Edits to a nanobody against a Bacteroidota acetyltransferase

The target was an acetyltransferase from Bacteroidota, possibly a single domain of it.

Target sequence: MKTAKELMLASEPYRAMGKELFEDRQYAKEELYKYNSLAPSKIKERNQIIKKLFAKTGSRLFIEPPFRCDYGYNIEIGDNFYANYNCTILDGAKVSIGENVMFAPNVSLFTAGHPIHATPRNEGVGICLSYYYRRQCMDRR

Starting nanobody, numbered sequentially along the chain: QVQLVESGGALVQPGGSLRLSCAASGFTLSGYLMRWYRQAPGKEREWVAGMYINGGVTSYEDSVKGRFTISRDDARNTVYLQMNSLKPEDTAVYYCNVRGGRGYWGQGTQVTVSS

This is the structural model for those sequences.
């Protein structure tokens, strides 16, 4: 029998509340509690936490706190990634973010068991993604 | 660079005890979720135990709970798995794992429980 993590990574049915995956989510919560509690000047420390959590990052990134994700290890980002305040990524499946992508405030990505790919748009444009658990698009003015 | 090296696997009799070690280099254990997995012949790799949050939080797969204990020695940067009351069903290659975005694995150490 495959572990719940192996089923999740293969995009197969799994139980999200199994001990292994619960522990994964608790670890991410602890790291992001530190991330979201750091003083604004601690830019290097915040980036180190992201590089520790994400499967892949580019050399330049900036994610404004607060930030939340379920696991981190299902998230890959390209270089020059920027995310404004209140970004949430529920990465129960793979989340691939390309080069030079900028998220407006309050972007939420919910995989719901399906991979998501985000590609760049012009600077300052918010990204609204639809999937099983919809979130209202954030209109940027 | 991150490296994990397991040791301590051996042949033991049913009911016996064994302690596995996982020496880590390239990072400090205290900030990471450390785990043991095992893979029996012909089976998928399975999670056995985990330890995180300053070493104060542990978790175990049901079939080993009460028999196996995960621990760490921060001074030696080493994680341990104490295995008591061993059964033939515990026969497997045991792997140490550090949880991170990329994740790292050791090469494994063989544990055989047999008369």
């Amino acid at each position: 029998m495959k572990t719940a993590k192996e089923l999740m990574l293969a995009s197969e049915p799994y139980r999200a509340m199994g001990k292994e995956l619960f522990e994964d989510r608790q670890y991410a919560k602890e790291e992001l509690y530190k991330y979201n509690s750091l003083a604004p000047s601690k830019i290097k420390e915040r980036n180190q936490i992201i590089k520790k959590l994400f499967a892949k990052t580019g050399s330049r990134l900036f994610i404004e706190p607060p930030f939340r994700c379920d696991y981190g290890y299902n998230i890959e980002i390209g270089d020059n990634f920027y995310a404004n305040y209140n970004c949430t990524i529920l990465d129960g499946a793979k989340v691939s973010i390309g080069e030079n992508v900028m998220f407006a405030p309050n972007v939420s990505l919910f995989t719901a068991g399906h991979p998501i790919h985000a590609t760049p748009r012009n600077e300052g444009v918010g990204i609204c993604l639809s999937y099983y658990y919809r979130r209202q698009c954030m209109d940027r003015r | 660079q991150v490296q994990l090296v397991e040791s301590g696997g051996a042949l033991v009799q049913p009911g016996g005890s064994l302690r596995l070690s996982c020496a880590a280099s390239g990072f400090t254990l205290s900030g990471y979720l450390m785990r043991w997995y095992r893979q029996a012949p012909g089976k998928e790799r399975e999670w056995v135990a985990g330890m995180y949050i300053n070493g104060g939080v542990t978790s175990y797969e049901d079939s080993v709970k009460g028999r196996f204990t995960i621990s760490r020695d921060d001074a030696r940067n080493t994680v341990y798995l104490q295995m008591n009351s061993l059964k033939p069903e515990d026969t497997a290659v045991y792997y140490c794992n550090v949880r991170g975005g990329r994740g790292y694995w050791g090469q494994g150490t063989q544990v055989t429980v047999s008369s």

All structures and outcomes below are computed predictions, and none was checked by experiment.

1. The first variant changed tyrosine 32 to aspartate in CDR1 of the starting design, which served as the initial template. The tyrosine had rested against target Lys52. With this edit introduced, the prediction was looser binding, and the template was retained. Asp32 formed a salt bridge with Lys52, but binder Gly31 and Tyr52 lost their contacts with target Tyr27, among other shifts. A charge pair apparently could not replace the packing of the aromatic ring.

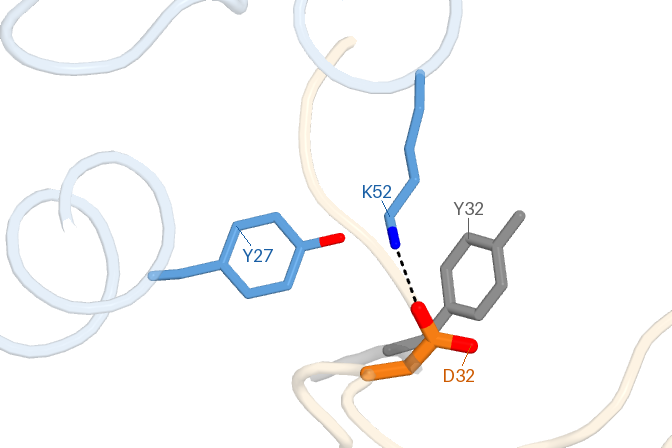
Tyrosine 32 to aspartate is shown with target Tyr27 and Lys52, with the old side chain in gray, the new one in orange and target residues in blue. These views use one predicted model apiece and draw its polar contacts as dashes; the text counts only contacts that most of the models share.

2. Arginine 102 was changed to lysine in CDR3, where it had only grazed target Phe54 and Ala55. Edited in this way, the binder was predicted to bind more strongly, and it became the template. Lys102 kept the positive charge and the same marginal contact. Elsewhere, binder Glu44 no longer sat near the like charge of target Glu6, and binder Tyr52 came away from target Gln26. Reduced repulsion may have helped, but the contacts offered no clear explanation.

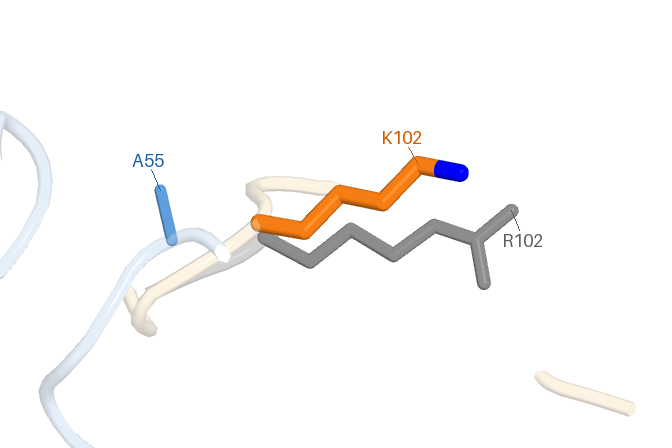
Arginine 102 to lysine is shown beside target Ala55.

3. This variant combined serine 59 to valine in CDR2 with glycine 101 to arginine in CDR3. The serine had hydrogen-bonded to target Glu23, and the glycine backbone to the backbone of target Lys52. Against the template, the computed outcome was strongly negative for binding, and both edits were dropped. The binder could not be placed reliably on the target. Valine lacks the hydroxyl for the first bond, and a bulky arginine may have disturbed the second, but their effects could not be separated.

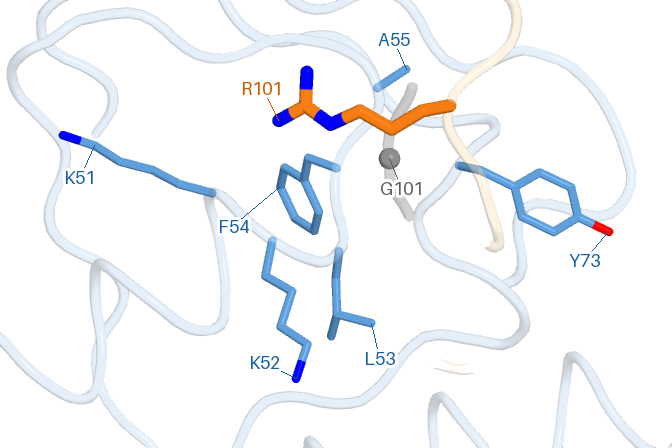
Glycine 101 to arginine is laid onto the template's pose, with target Lys51 through Ala55 and Tyr73.

4. Two edits were made in CDR2, tyrosine 52 to leucine and isoleucine 53 to glutamine. The tyrosine had lain against target Tyr27 and Glu30 and hydrogen-bonded to Glu31, while the isoleucine had no consistent partner. The pair rendered the binder more potent in predicted binding and was carried into the template. Leu52 packed against target Gln26 and Tyr27, and Gln53 took over the tyrosine's contacts, including the bond to Glu31. Sharing the work between a compact hydrophobic residue and a polar one may have suited this helical surface, even though binder Arg99 lost its bonds to target Asp24 and binder Gly31 its bond to Tyr27.

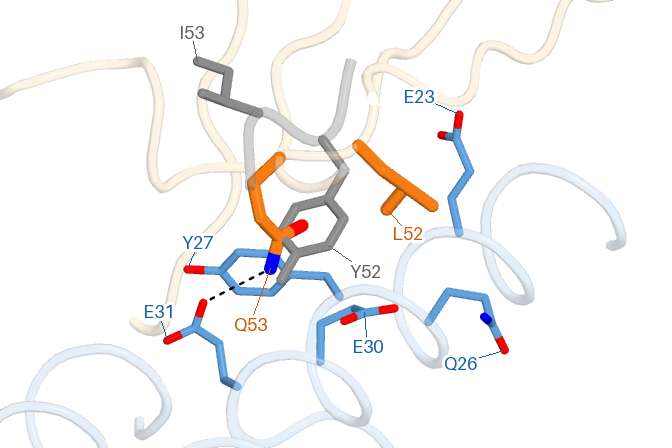
Tyrosine 52 to leucine and isoleucine 53 to glutamine are shown with target Glu23, Gln26, Tyr27, Glu30 and Glu31.

5. Glycine 50 was changed to serine in CDR2, at a position that had scarcely reached target Glu23. The resulting binder was expected to bind less avidly than the template and was set aside. Ser50 gained a hydrogen bond to Glu23, but framework Trp47 lost its packing against target Glu20. Even a small side chain here may have shifted neighboring contacts at a cost greater than the new bond repaid.

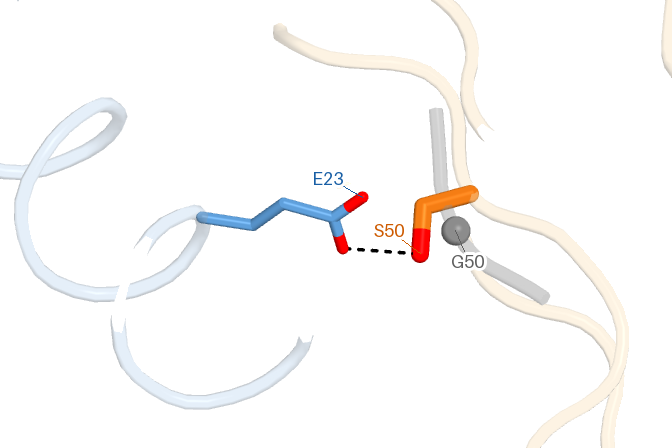
Glycine 50 to serine is shown with target Glu23.

6. Glycine 31 to glutamine was paired with arginine 35 to glutamate in CDR1. The glycine backbone had hydrogen-bonded to target Lys52, while the arginine had formed salt bridges with target Glu23 and Asp24 and a hydrogen bond to the Glu20 backbone. Versus the template, this variant was predicted to bind far worse, and it was discarded. No dependable bound arrangement emerged. Placing a negative charge among three acidic target residues was a plausible cause, although the glutamine could also have contributed.

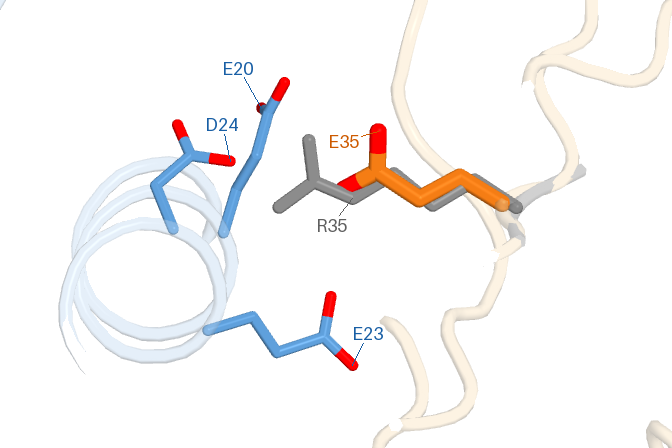
Arginine 35 to glutamate is laid onto the template's pose, with target Glu20, Glu23 and Asp24.

7. The next variant changed tyrosine 32 to tryptophan in CDR1 and leucine 52 to tyrosine in CDR2. The former had touched target Lys52, and the latter target Gln26 and Tyr27. Introducing both gave much looser predicted binding, so the template stood. Trp32 still lay against Lys52, whereas binder Tyr52 contacted target Glu23 and Gln26 and no longer Tyr27. Either larger ring might have fitted poorly, and this variant alone could not tell them apart.

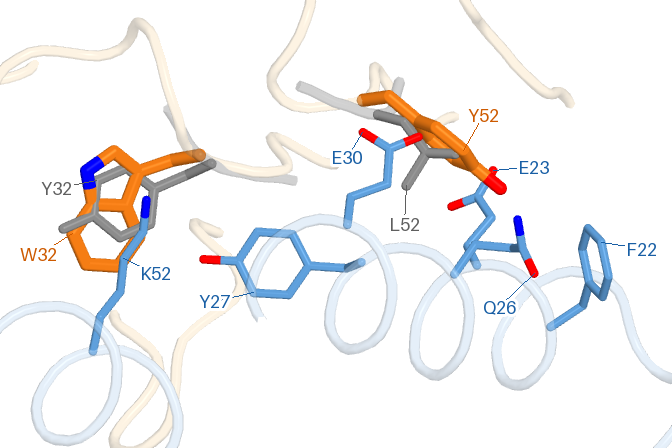
Tyrosine 32 to tryptophan and leucine 52 to tyrosine are shown with target residues including Glu23, Gln26, Tyr27 and Lys52.

8. Tyrosine 32 was changed to threonine, replacing the ring that lay against target Lys52 with a short polar side chain. So edited, the binder was predicted to bind less strongly, and the edit was not kept. Thr32 made no lasting contact, and binder Gly31 and Gly101 both lost their backbone hydrogen bonds to Lys52. Together with the aspartate result, this suggested that short side chains could not supply the packing that helped seat the binder against this lysine.

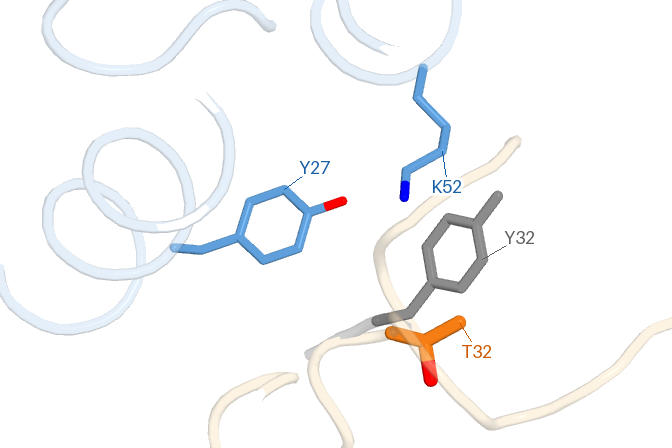
Tyrosine 32 to threonine is shown with target Tyr27 and Lys52.

9. Asparagine 54 was changed to serine in CDR2, where it had no regular contact with the target. Compared with the template, the computed outcome was essentially flat for binding, and the asparagine was retained. Ser54 likewise found no partner. Exchanging one small polar residue for another probably mattered little outside the contact surface.

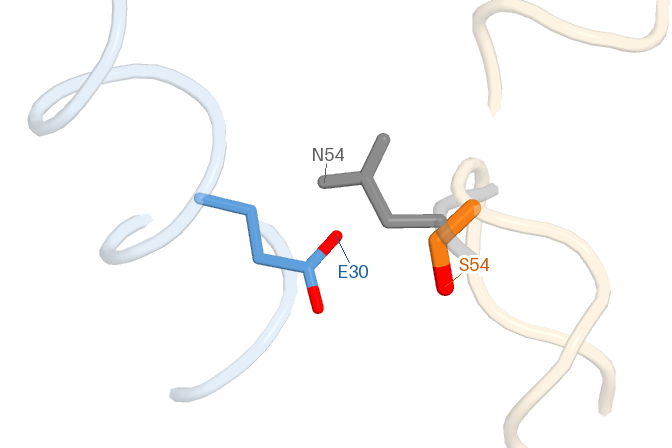
Asparagine 54 to serine is shown with target Glu30.

10. Glycine 31 to glutamate was combined with asparagine 54 to serine. Of the two old residues, only the glycine had engaged the target, through its backbone bond to Lys52. The edits left the binder about equally potent in predicted binding and were not adopted. Glu31 preserved that bond and added a salt bridge to the same lysine, while Ser54 stayed out of contact. Since the serine alone had been neutral, the bridge appeared to add little, perhaps because pairing charges costs them some of their contact with water.

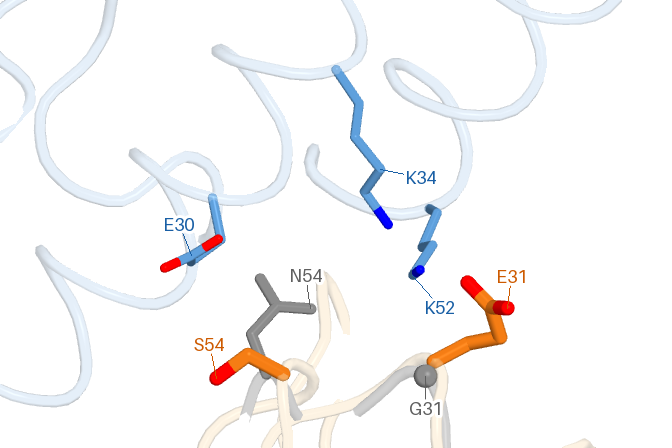
Glycine 31 to glutamate and asparagine 54 to serine are shown with target Glu30, Lys34 and Lys52.

11. Arginine 99 was changed to alanine in CDR3, where it had leaned on target Tyr73. This binder was expected to bind about as avidly as the template, which stayed in place. Ala99 only brushed target Asp24 and Tyr27, and binder Arg35 now lay near the like charge of target Lys5. The long arginine side chain at position 99 thus seemed to provide little net benefit in this template.

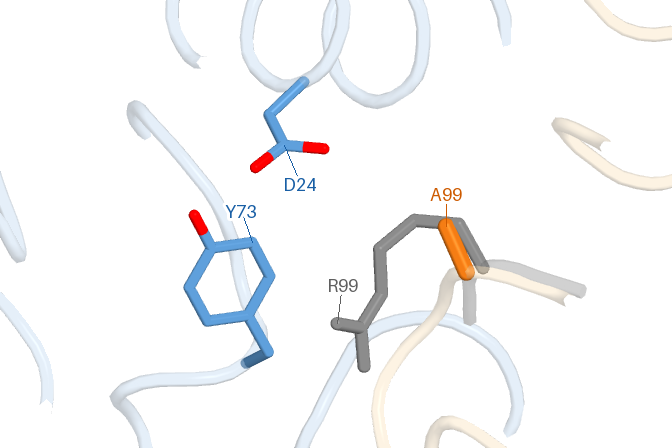
Arginine 99 to alanine is shown with target Asp24 and Tyr73.

12. Arginine 35 was changed to histidine, at the CDR1 position that bridged target Glu23 and Asp24 and bonded to the Glu20 backbone. Versus the template, the variant was modelled as binding worse and was rejected. His35 packed against Glu23 and hydrogen-bonded to Asp24, but formed neither salt bridge. Binder Arg99 gained a bridge to Glu20. The shorter, mostly uncharged histidine was probably a poorer match for this acidic patch than arginine, whose charged end can engage several oxygens at once.

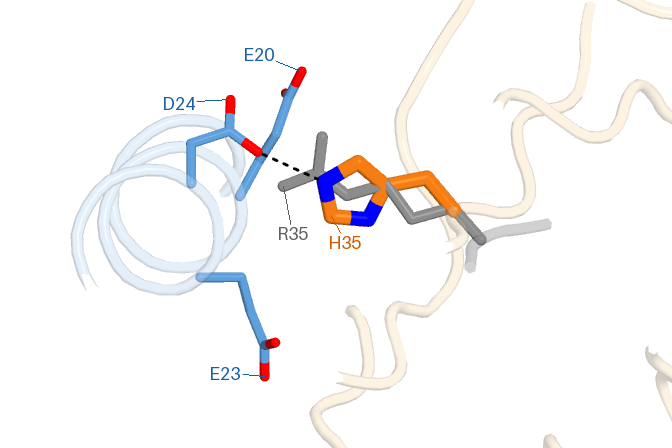
Arginine 35 to histidine is shown with target Glu20, Glu23 and Asp24.

13. Leucine 29 was changed to valine in CDR1, at a position with no persistent target contact. With this edit introduced, predicted binding was tighter, and the variant became the template. Val29 did not engage the target either, so the contacts did not explain the gain. The smaller side chain may have altered how the loop carrying binder Gly31 and Tyr32 settled.

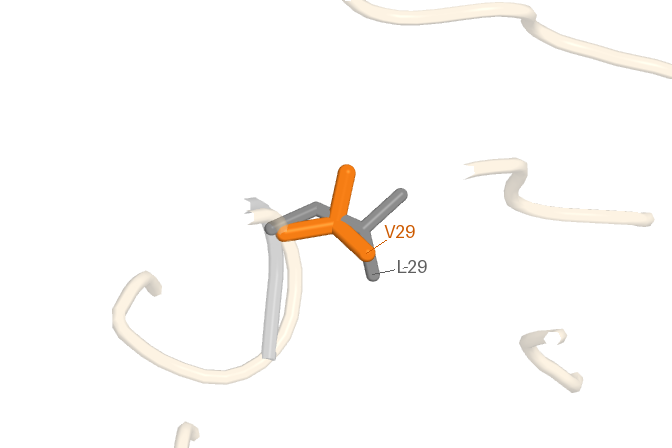
Leucine 29 to valine is shown, with no target residue near enough to be drawn.

14. Leucine 52 was changed to tyrosine, this time alone. In the current template, the leucine had nestled against target Glu23, Gln26 and Tyr27. The edited binder was predicted to bind much less strongly, and leucine was kept. Tyr52 held on to Glu23 and Gln26 but not Tyr27, and binder Gln53 lost its hydrogen bond to the Tyr27 backbone. Renewed bonds between binder Arg99 and target Asp24 did not compensate. The larger ring probably fitted poorly beside Gln53, which could also account for variant 7 without implicating its tryptophan.

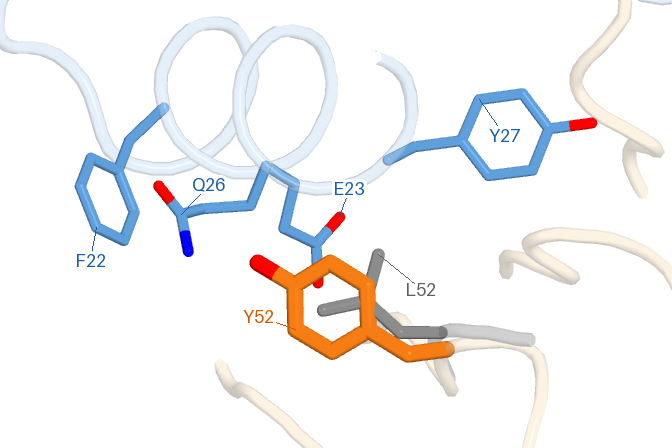
Leucine 52 to tyrosine is shown with target Phe22, Glu23, Gln26 and Tyr27.

15. Glycine 31 to histidine was paired with arginine 99 to phenylalanine. The glycine backbone had bonded to target Lys52, and the arginine had touched target Tyr73 while lying near the like charge of Lys5. Against the template, the computed outcome was sharply negative for binding, and neither edit was kept. His31 retained the backbone bond, Phe99 packed against target Asp24, Tyr27 and Tyr73, and binder Arg35 gained a salt bridge to target Glu20. These contacts did not explain the loss. Both positions had tolerated other edits, so one or both rings may have been hard to accommodate.

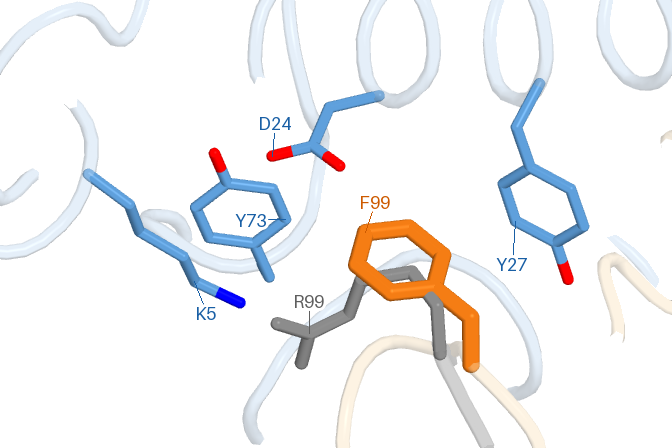
Arginine 99 to phenylalanine is shown with target Lys5, Asp24, Tyr27 and Tyr73.

16. Glutamine 53 was changed to arginine in CDR2. The glutamine had packed against target Tyr27 and Glu30 and hydrogen-bonded to Glu31 and the Tyr27 backbone. The edit rendered the binder far less potent in predicted binding, and the template was unchanged. Arg53 formed a salt bridge with Glu31 but gave up the Tyr27 and Glu30 contacts and approached target Lys34 and Lys52. Lost packing and repulsion from these lysines probably outweighed the new charge pair.

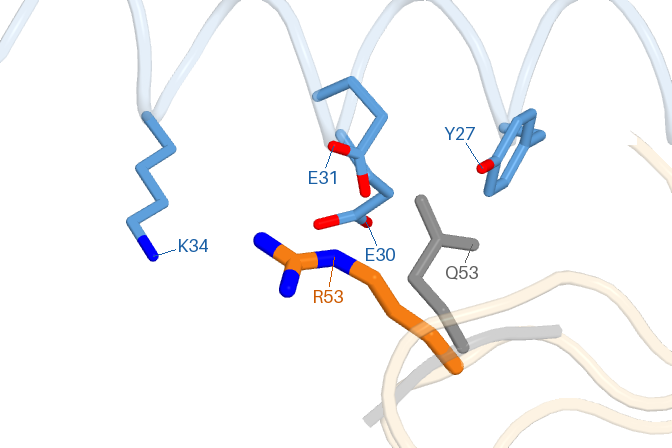
Glutamine 53 to arginine is shown with target Tyr27, Glu30, Glu31 and Lys34.

The best design overall was variant 13, which carried leucine 29 to valine, tyrosine 52 to leucine, isoleucine 53 to glutamine and arginine 102 to lysine. It was predicted to bind far better than the starting nanobody, and its interface was modelled with confidence.

Final sequence: QVQLVESGGALVQPGGSLRLSCAASGFTVSGYLMRWYRQAPGKEREWVAGMLQNGGVTSYEDSVKGRFTISRDDARNTVYLQMNSLKPEDTAVYYCNVRGGKGYWGQGTQVTVSS

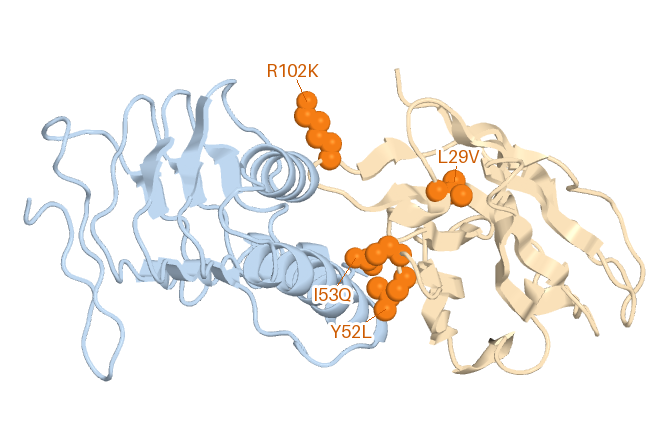
The whole final complex is shown with the target in pale blue, the binder in pale orange and the side chains that differ from the start as orange spheres.

The predictions favored a binder with arginine at position 35, facing the target's acidic Glu20, Glu23 and Asp24. Along the target helix from Glu23 to Glu31, they favored a compact hydrophobic leucine at binder position 52 beside a neutral, hydrogen-bonding glutamine at 53. Around target Lys52, they favored the aromatic ring of binder Tyr32, accompanied by backbone bonds from Gly31 and Gly101. Binder Leu33, Tyr37, Trp47, Tyr60 and Asp62 added contacts between target Lys19 and Tyr27 but were never varied, and binder Val29 and Lys102 were preferred for reasons the contacts left unclear.

The predictions argued against short polar residues at binder position 32, loss of the positive charge at 35, serine in place of Gly50, tyrosine at 52 beside Gln53, and arginine at 53. An added salt bridge or hydrogen bond was not enough to improve predicted binding, particularly when it came at the expense of existing packing.